The target was a bacterial ester cyclase.

Target sequence: MSDRRQLLMDFMEQVWNLGEENAVDRYLADAYVIYHDPGDPWHGKTLGREAFKHRLRTSRAPFRDQRFTIANSVCENDTVAICWTWLGTHVGDLPGFPATGRTIAMSGITFYFFDADDRLTGHWQAVDRLGVMMQLRA

Starting nanobody, numbered sequentially along its chain: EVQLVESGGGLVQPGRSLTLSCAASGSSIASKLMGWYRQAPGKQRELVAAILGDKTGYADSVKGRFTISRDNAKNSIYLQMNSLRPEDTALYYCARILIGGLVIVYWGQGTQVTVSS

Backbone model:
Amino acid sequence: MSDRRQLLMDFMEQVWNLGEENAVDRYLADAYVIYHDPGDPWHGKTLGREAFKHRLRTSRAPFRDQRFTIANSVCENDTVAICWTWLGTHVGDLPGFPATGRTIAMSGITFYFFDADDRLTGHWQAVDRLGVMMQLRA
Amino acid sequence: EVQLVESGGGLVQPGRSLTLSCAASGSSIASKLMGWYRQAPGKQRELVAAILGDKTGYADSVKGRFTISRDNAKNSIYLQMNSLRPEDTALYYCARILIGGLVIVYWGQGTQVTVSS
């Protein structure tokens, strides 16, 4: 068994914190399922690697200095679960939410799933999306 | 593709109440982020209230006076507007909001609320 916890922490840093799109190919399986993420446009969808890179790019575009911090993790079999916080400065206009220049804070819990080759195959995620929306209002 | 149709707008006197309705079709709104926006003449469209599951949120200017609710069986959301003031005069829009890696807002056509003596 490889250290899936360390693989996930590297994925979060390289892909989400650093925005390295080419790193996606190293961590993801060919198909990535978003089993649960209410409020997210990709909830319930299966993404290929290029679609995942698109999701990454669009998620990061309206923010500056964004960073996930992992508060805790547990690992069992093919699953790594994390509790995380996120901070980012809202510098880009969003539909219905003009840029505020303020720091936005969010938090969530994500279960990440791996295949036998230690590639990410999907997630189940809960994020306080209403709380984020209320911070984005001017 | 979701379609949103607002109704219930009208002319009311200050201090009175009005209930707006938004019927959704083409997609279920259950467990979706839904909201009401308003736009007064010459102003930007602003968020008034939002609902996701059991959670609700309100703009400070309407907190305590307005209540958003959802009826999943009718695939509809509502805005109960109490203690109406002239500054509540606006075109009110129902919205389906997707906010995650991308922000997408689907708008209705709007319903006019006018508060005047």

All structures and outcomes described here were computed, and none was measured.

## Variant 1: K55R

In the starting design, which served as the first reference, CDR2 residue K55 formed a salt bridge with target D128. Mutation to arginine increased predicted affinity, and the variant became the reference. Arginine kept the bridge and also lay against target L130, suggesting that its broad guanidinium group supplied packing as well as charge. Elsewhere, binder Y37 gained contact with target G96, while binder G101 lost a hydrogen bond to target S59.

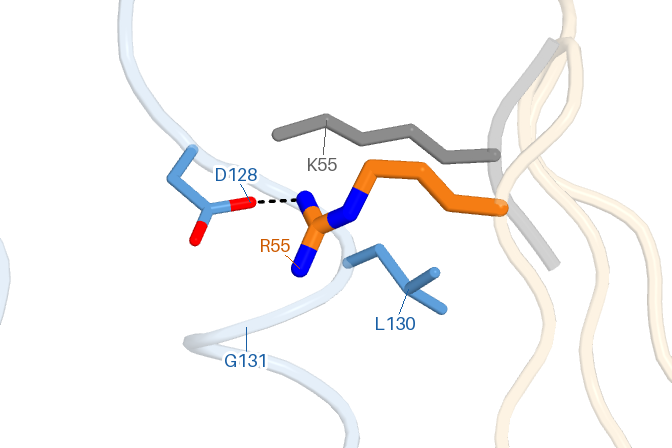
K55R, with the old side chain in gray, the new one in orange, and target D128, L130 and G131 in blue. Here and below, any dashes link polar atoms that lie close in one sampled model; the text follows the consensus of the predictions, so the two can differ.

## Variant 2: I97M and I99V

In CDR3, I97 rested on target F97 and M133, while I99 packed against target R129, M133 and L136 and hydrogen-bonded through its backbone to G39 and R129. The double mutant scored below the reference. Binder M97 lost target F97, and V99 kept its hydrogen bonds but packed only against target V132. The salt bridge from binder D60 to target R137 also disappeared. Poorer hydrophobic fit was a plausible cause, although neither mutation was isolated.

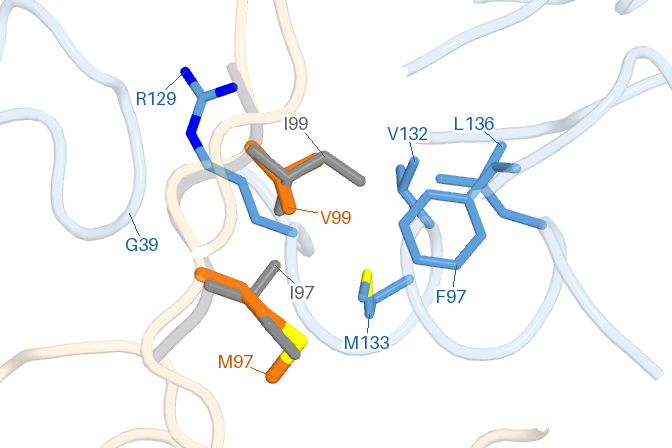
I97M and I99V with target G39, F97, R129, V132, M133 and L136.

## Variant 3: G101P

The backbone of G101, in CDR3, hydrogen-bonded to target D40, T58 and S59. Proline here ranked far worse than the reference, and no reliable binding mode emerged. Because proline lacks an amide hydrogen and restricts the backbone, it probably could not support this bonding arrangement.

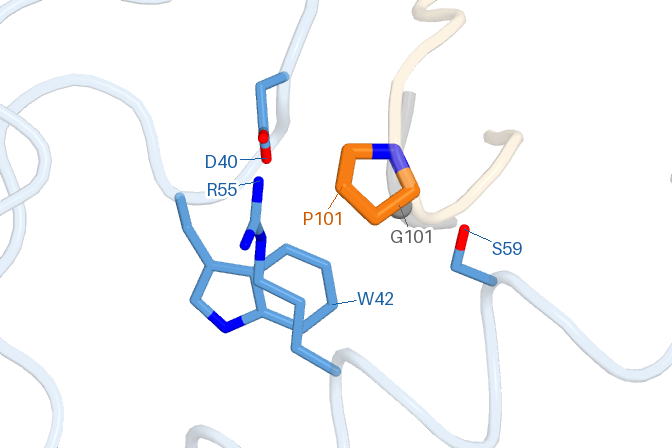
G101P with target D40, W42, R55 and S59.

## Variant 4: L98E and G101P

The same proline was paired with glutamate at CDR3 residue L98, which had contacted target P41. Predicted affinity was far lower than for the reference, and the complex could not be modelled with confidence. G101P alone had done likewise, so the effect of the added charge remained unknown.

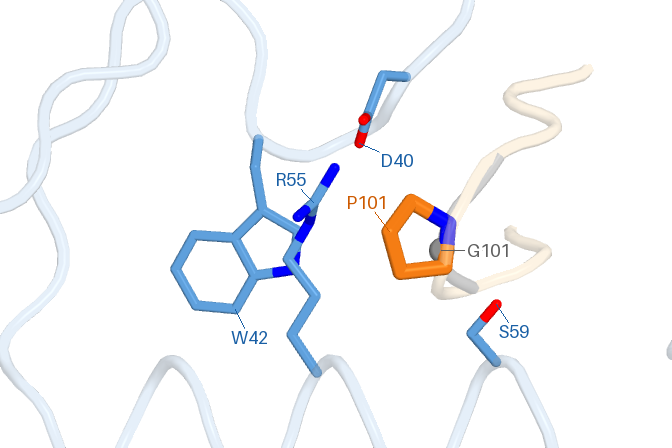
The G101P site of this pair, with target D40, W42, R55 and S59.

## Variant 5: R55N and G100A

Binder R55 engaged target D128 and L130, whereas G100 in CDR3 only grazed target G39, D40, P41, S59 and R129. Replacing them with asparagine and alanine was predicted to be very harmful, and the nanobody's placement became uncertain. Loss of the positive charge, crowding by the new methyl group, or both may have been responsible.

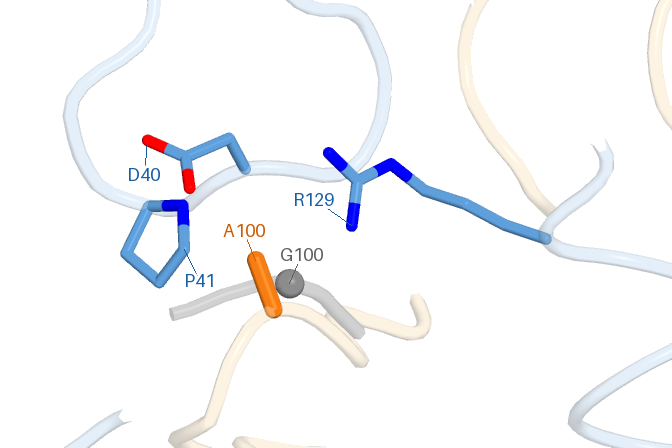
G100A beside target D40, P41 and R129.

## Variant 6: I97V

Binder I97, seated against target F97 and M133, was shortened by one carbon. The variant scored far above the reference and replaced it. Valine retained both partners, and binder L33 gained packing against target R129. The smaller side chain may have let the surfaces settle together, although these modest contact changes did not fully explain so large a gain.

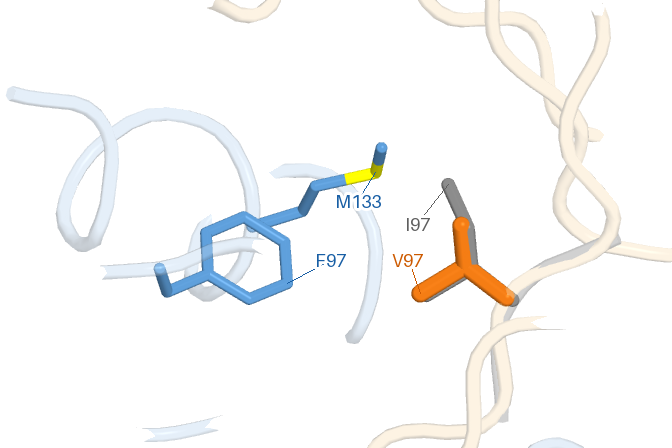
I97V against target F97 and M133.

## Variant 7: G100T

Threonine replaced binder G100, which lightly touched target G39 to P41, S59 and R129. Predicted affinity decreased sharply, and no dependable complex was obtained. Consistent with the variant containing G100A, this suggested that the loop needed either the small size of glycine or its unusual backbone freedom.

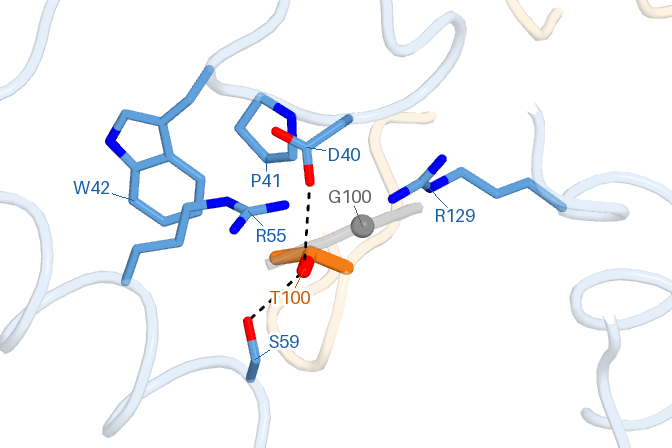
G100T among target D40, P41, W42, R55, S59 and R129.

## Variant 8: G101M

Binder G101, with its backbone bonds to target D40, T58 and S59, was changed to methionine. This variant ranked far worse than the reference. Methionine added packing against target W16, W42, R55 and S59, but the bond to T58 was lost. As with proline, glycine's backbone geometry appeared to matter more than anything the side chain offered.

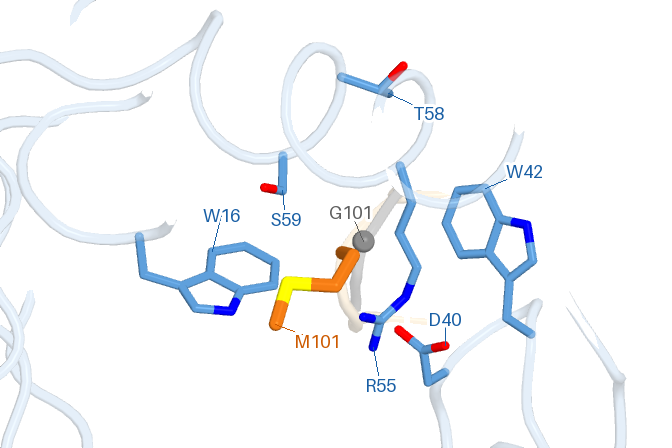
G101M with target W16, D40, W42, R55, T58 and S59.

## Variant 9: T56W and V105T

T56 in CDR2 only brushed target L130, and V105 in CDR3 packed against target P95. With tryptophan and threonine in their places, predicted affinity was much lower. W56 remained peripheral, while T105 exchanged packing for a hydrogen bond to the P95 backbone. Binder Y37 lost its hydrogen bond to target G96, D60 its bridge to target R137, and I99 its contact with target L136. The new bond apparently did not offset these losses, which could not be assigned to either mutation.

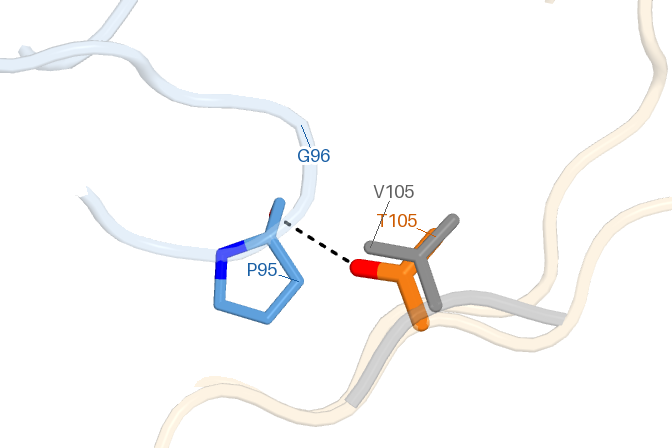
V105T beside target P95 and G96.

## Variant 10: V103I

CDR3 residue V103 nestled against target L94, P95 and F97. Extending it to isoleucine was predicted to be strongly harmful. I103 lost the P95 contact, binder Y37 disengaged from target G96, and binder I99 from target L136. One extra carbon in a snug site may therefore have displaced neighbouring parts of the interface.

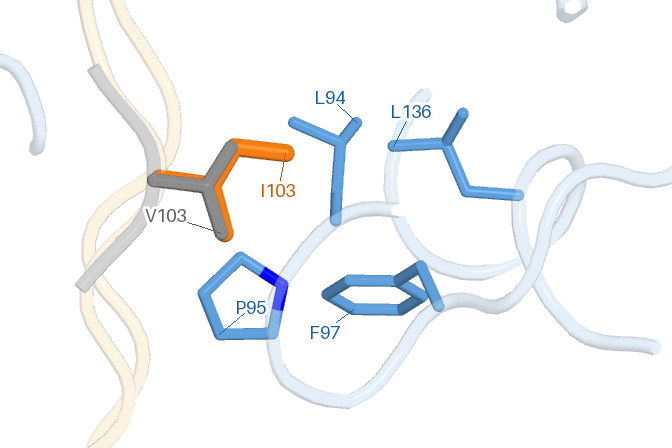
V103I with target L94, P95, F97 and L136.

## Variant 11: G57R and L102Y

G57 in CDR2 made marginal contact with target L130 and M134, and L102 in CDR3 lay against target W42 and T58. Introducing arginine and tyrosine gave a variant that scored far below the reference, with no credible docking. Both mutations added bulk, so crowding at either site was possible.

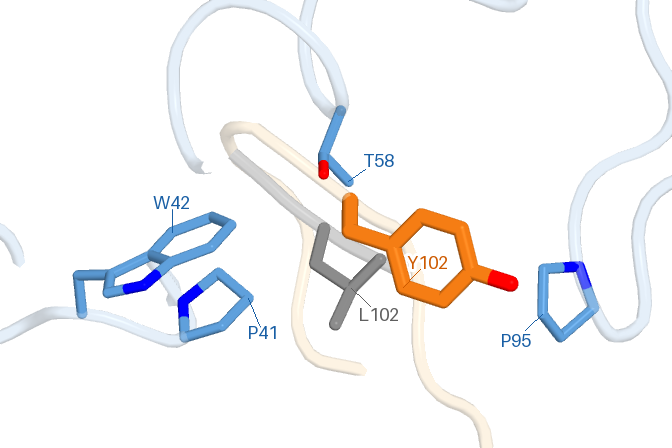
L102Y with target P41, W42, T58 and P95.

## Variant 12: A50L and L102T

CDR2 residue A50, which touched target M133, became leucine, and binder L102, on target W42 and T58, became threonine. Predicted affinity decreased greatly, leaving no trustworthy structure to inspect. Leucine may have crowded M133, or the polar, branched threonine may have suited the loop beside W42 poorly.

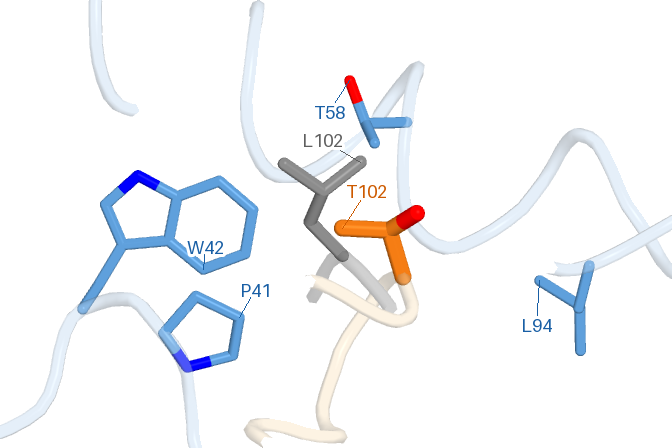
L102T with target P41, W42, T58 and L94.

## Variant 13: G57R and V97W

Arginine again replaced binder G57, near target L130 and M134, while tryptophan replaced binder V97, on target F97 and M133. The pair ranked far worse than the reference, and its binding mode was unresolved. An indole ring would plausibly overfill a site that preferred valine to isoleucine, but G57R could also have contributed.

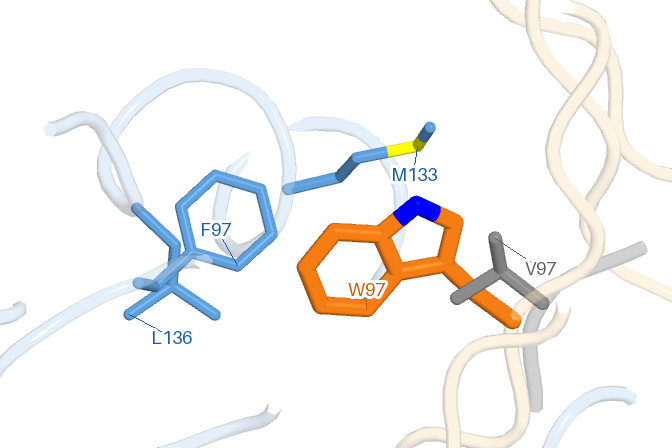
V97W with target F97, M133 and L136.

## Variant 14: T56G

Binder T56, in glancing contact with target L130, was reduced to glycine. The variant scored below the reference. Its contacts were essentially unchanged and offered no explanation, though greater CDR2 flexibility was one possibility.

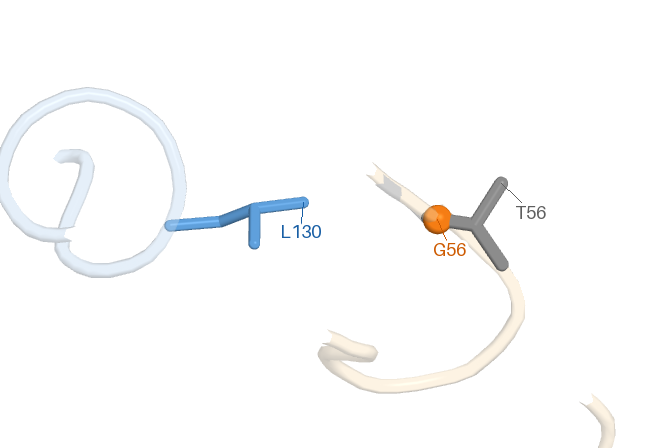
T56G near target L130.

## Variant 15: L52V

L52 in CDR2 leaned on target L130. With valine there, predicted affinity was lower than for the reference. The contact persisted, but the shorter side chain perhaps covered L130 less fully.

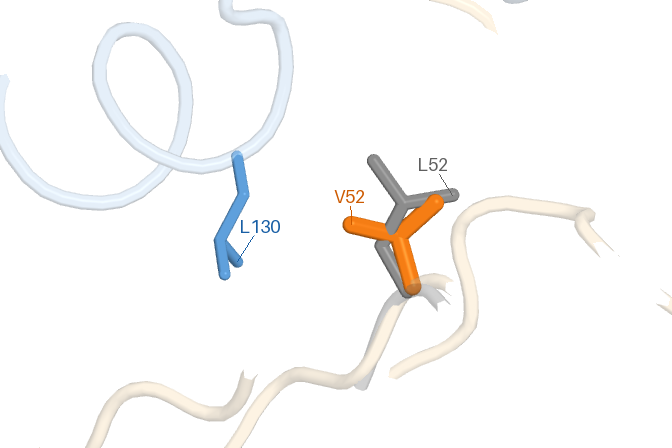
L52V beside target L130.

## Variant 16: Y58F and L102A

CDR2 residue Y58, at the fringe of target M134 and R137, lost its hydroxyl, and binder L102, against target W42 and T58, was trimmed to alanine. Together the mutations were predicted to be helpful, and both entered the reference. F58 remained peripheral, while A102 kept W42 and gave up T58. A small nonpolar group thus seemed sufficient beside W42, although either mutation could have produced the gain.

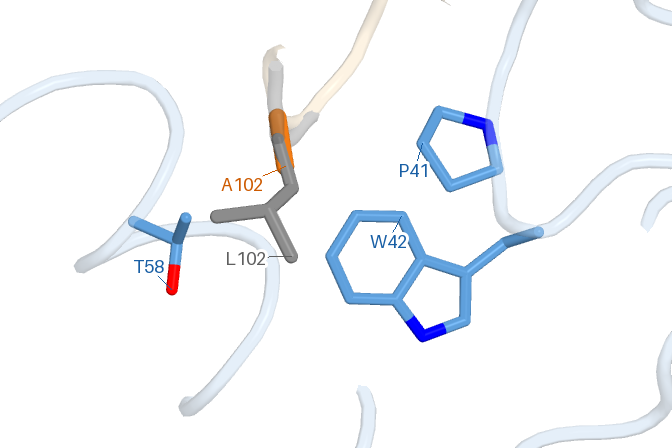
L102A with target P41, W42 and T58.

## Variant 17: I104F

Phenylalanine replaced CDR3 residue I104, which rested on target P41. The variant ranked worse than the reference. The ring still met P41 and found no new partner, so the contacts left the decline unexplained.

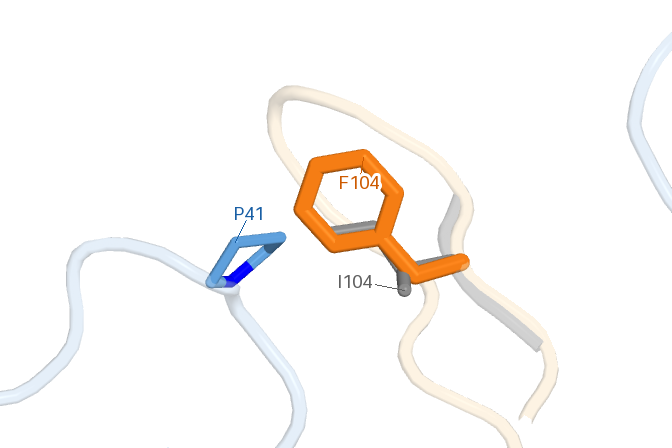
I104F against target P41.

## What the predictions favored

Variant 16, carrying K55R, Y58F, I97V and L102A, was the best design. It ranked far better than the start, and its interface was confidently predicted.

Final sequence: EVQLVESGGGLVQPGRSLTLSCAASGSSIASKLMGWYRQAPGKQRELVAAILGDRTGFADSVKGRFTISRDNAKNSIYLQMNSLRPEDTALYYCARVLIGGAVIVYWGQGTQVTVSS

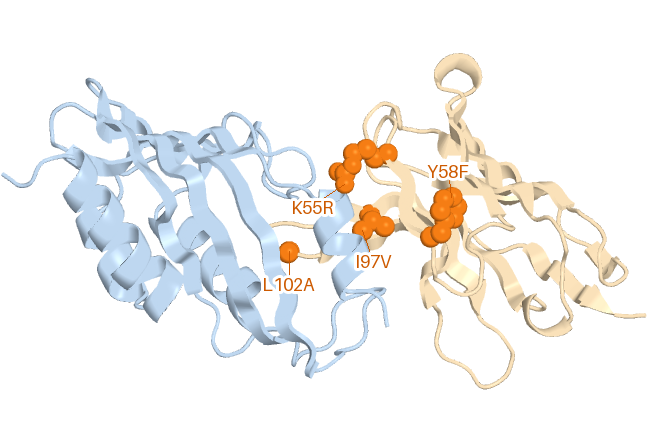
The final complex, with the target in pale blue, the binder in pale orange, and side chains differing from the start as orange spheres.

The predictions favored a closely fitted hydrophobic surface. Binder L33, Y37, L47, A50, V97 and I99 surrounded target M133, while binder V103 and V105 met the target loop around P95. Valine was preferred to isoleucine at binder positions 97 and 103, but smaller was not always better, since leucine outranked valine at position 52. Salt bridges joined binder R55 to target D128 and binder D60 to target R137, with arginine preferred to lysine at position 55.

In CDR3, the predictions favored keeping the backbone hydrogen bonds of residues 99 and 101, with glycine at both 100 and 101 and alanine sufficient at 102. They disfavored replacing either glycine, removing the T56 side chain, or placing phenylalanine at 104. Bulk at binder positions 50 and 57 and polar groups at 102 and 105 also appeared best avoided, although that evidence came only from paired mutations.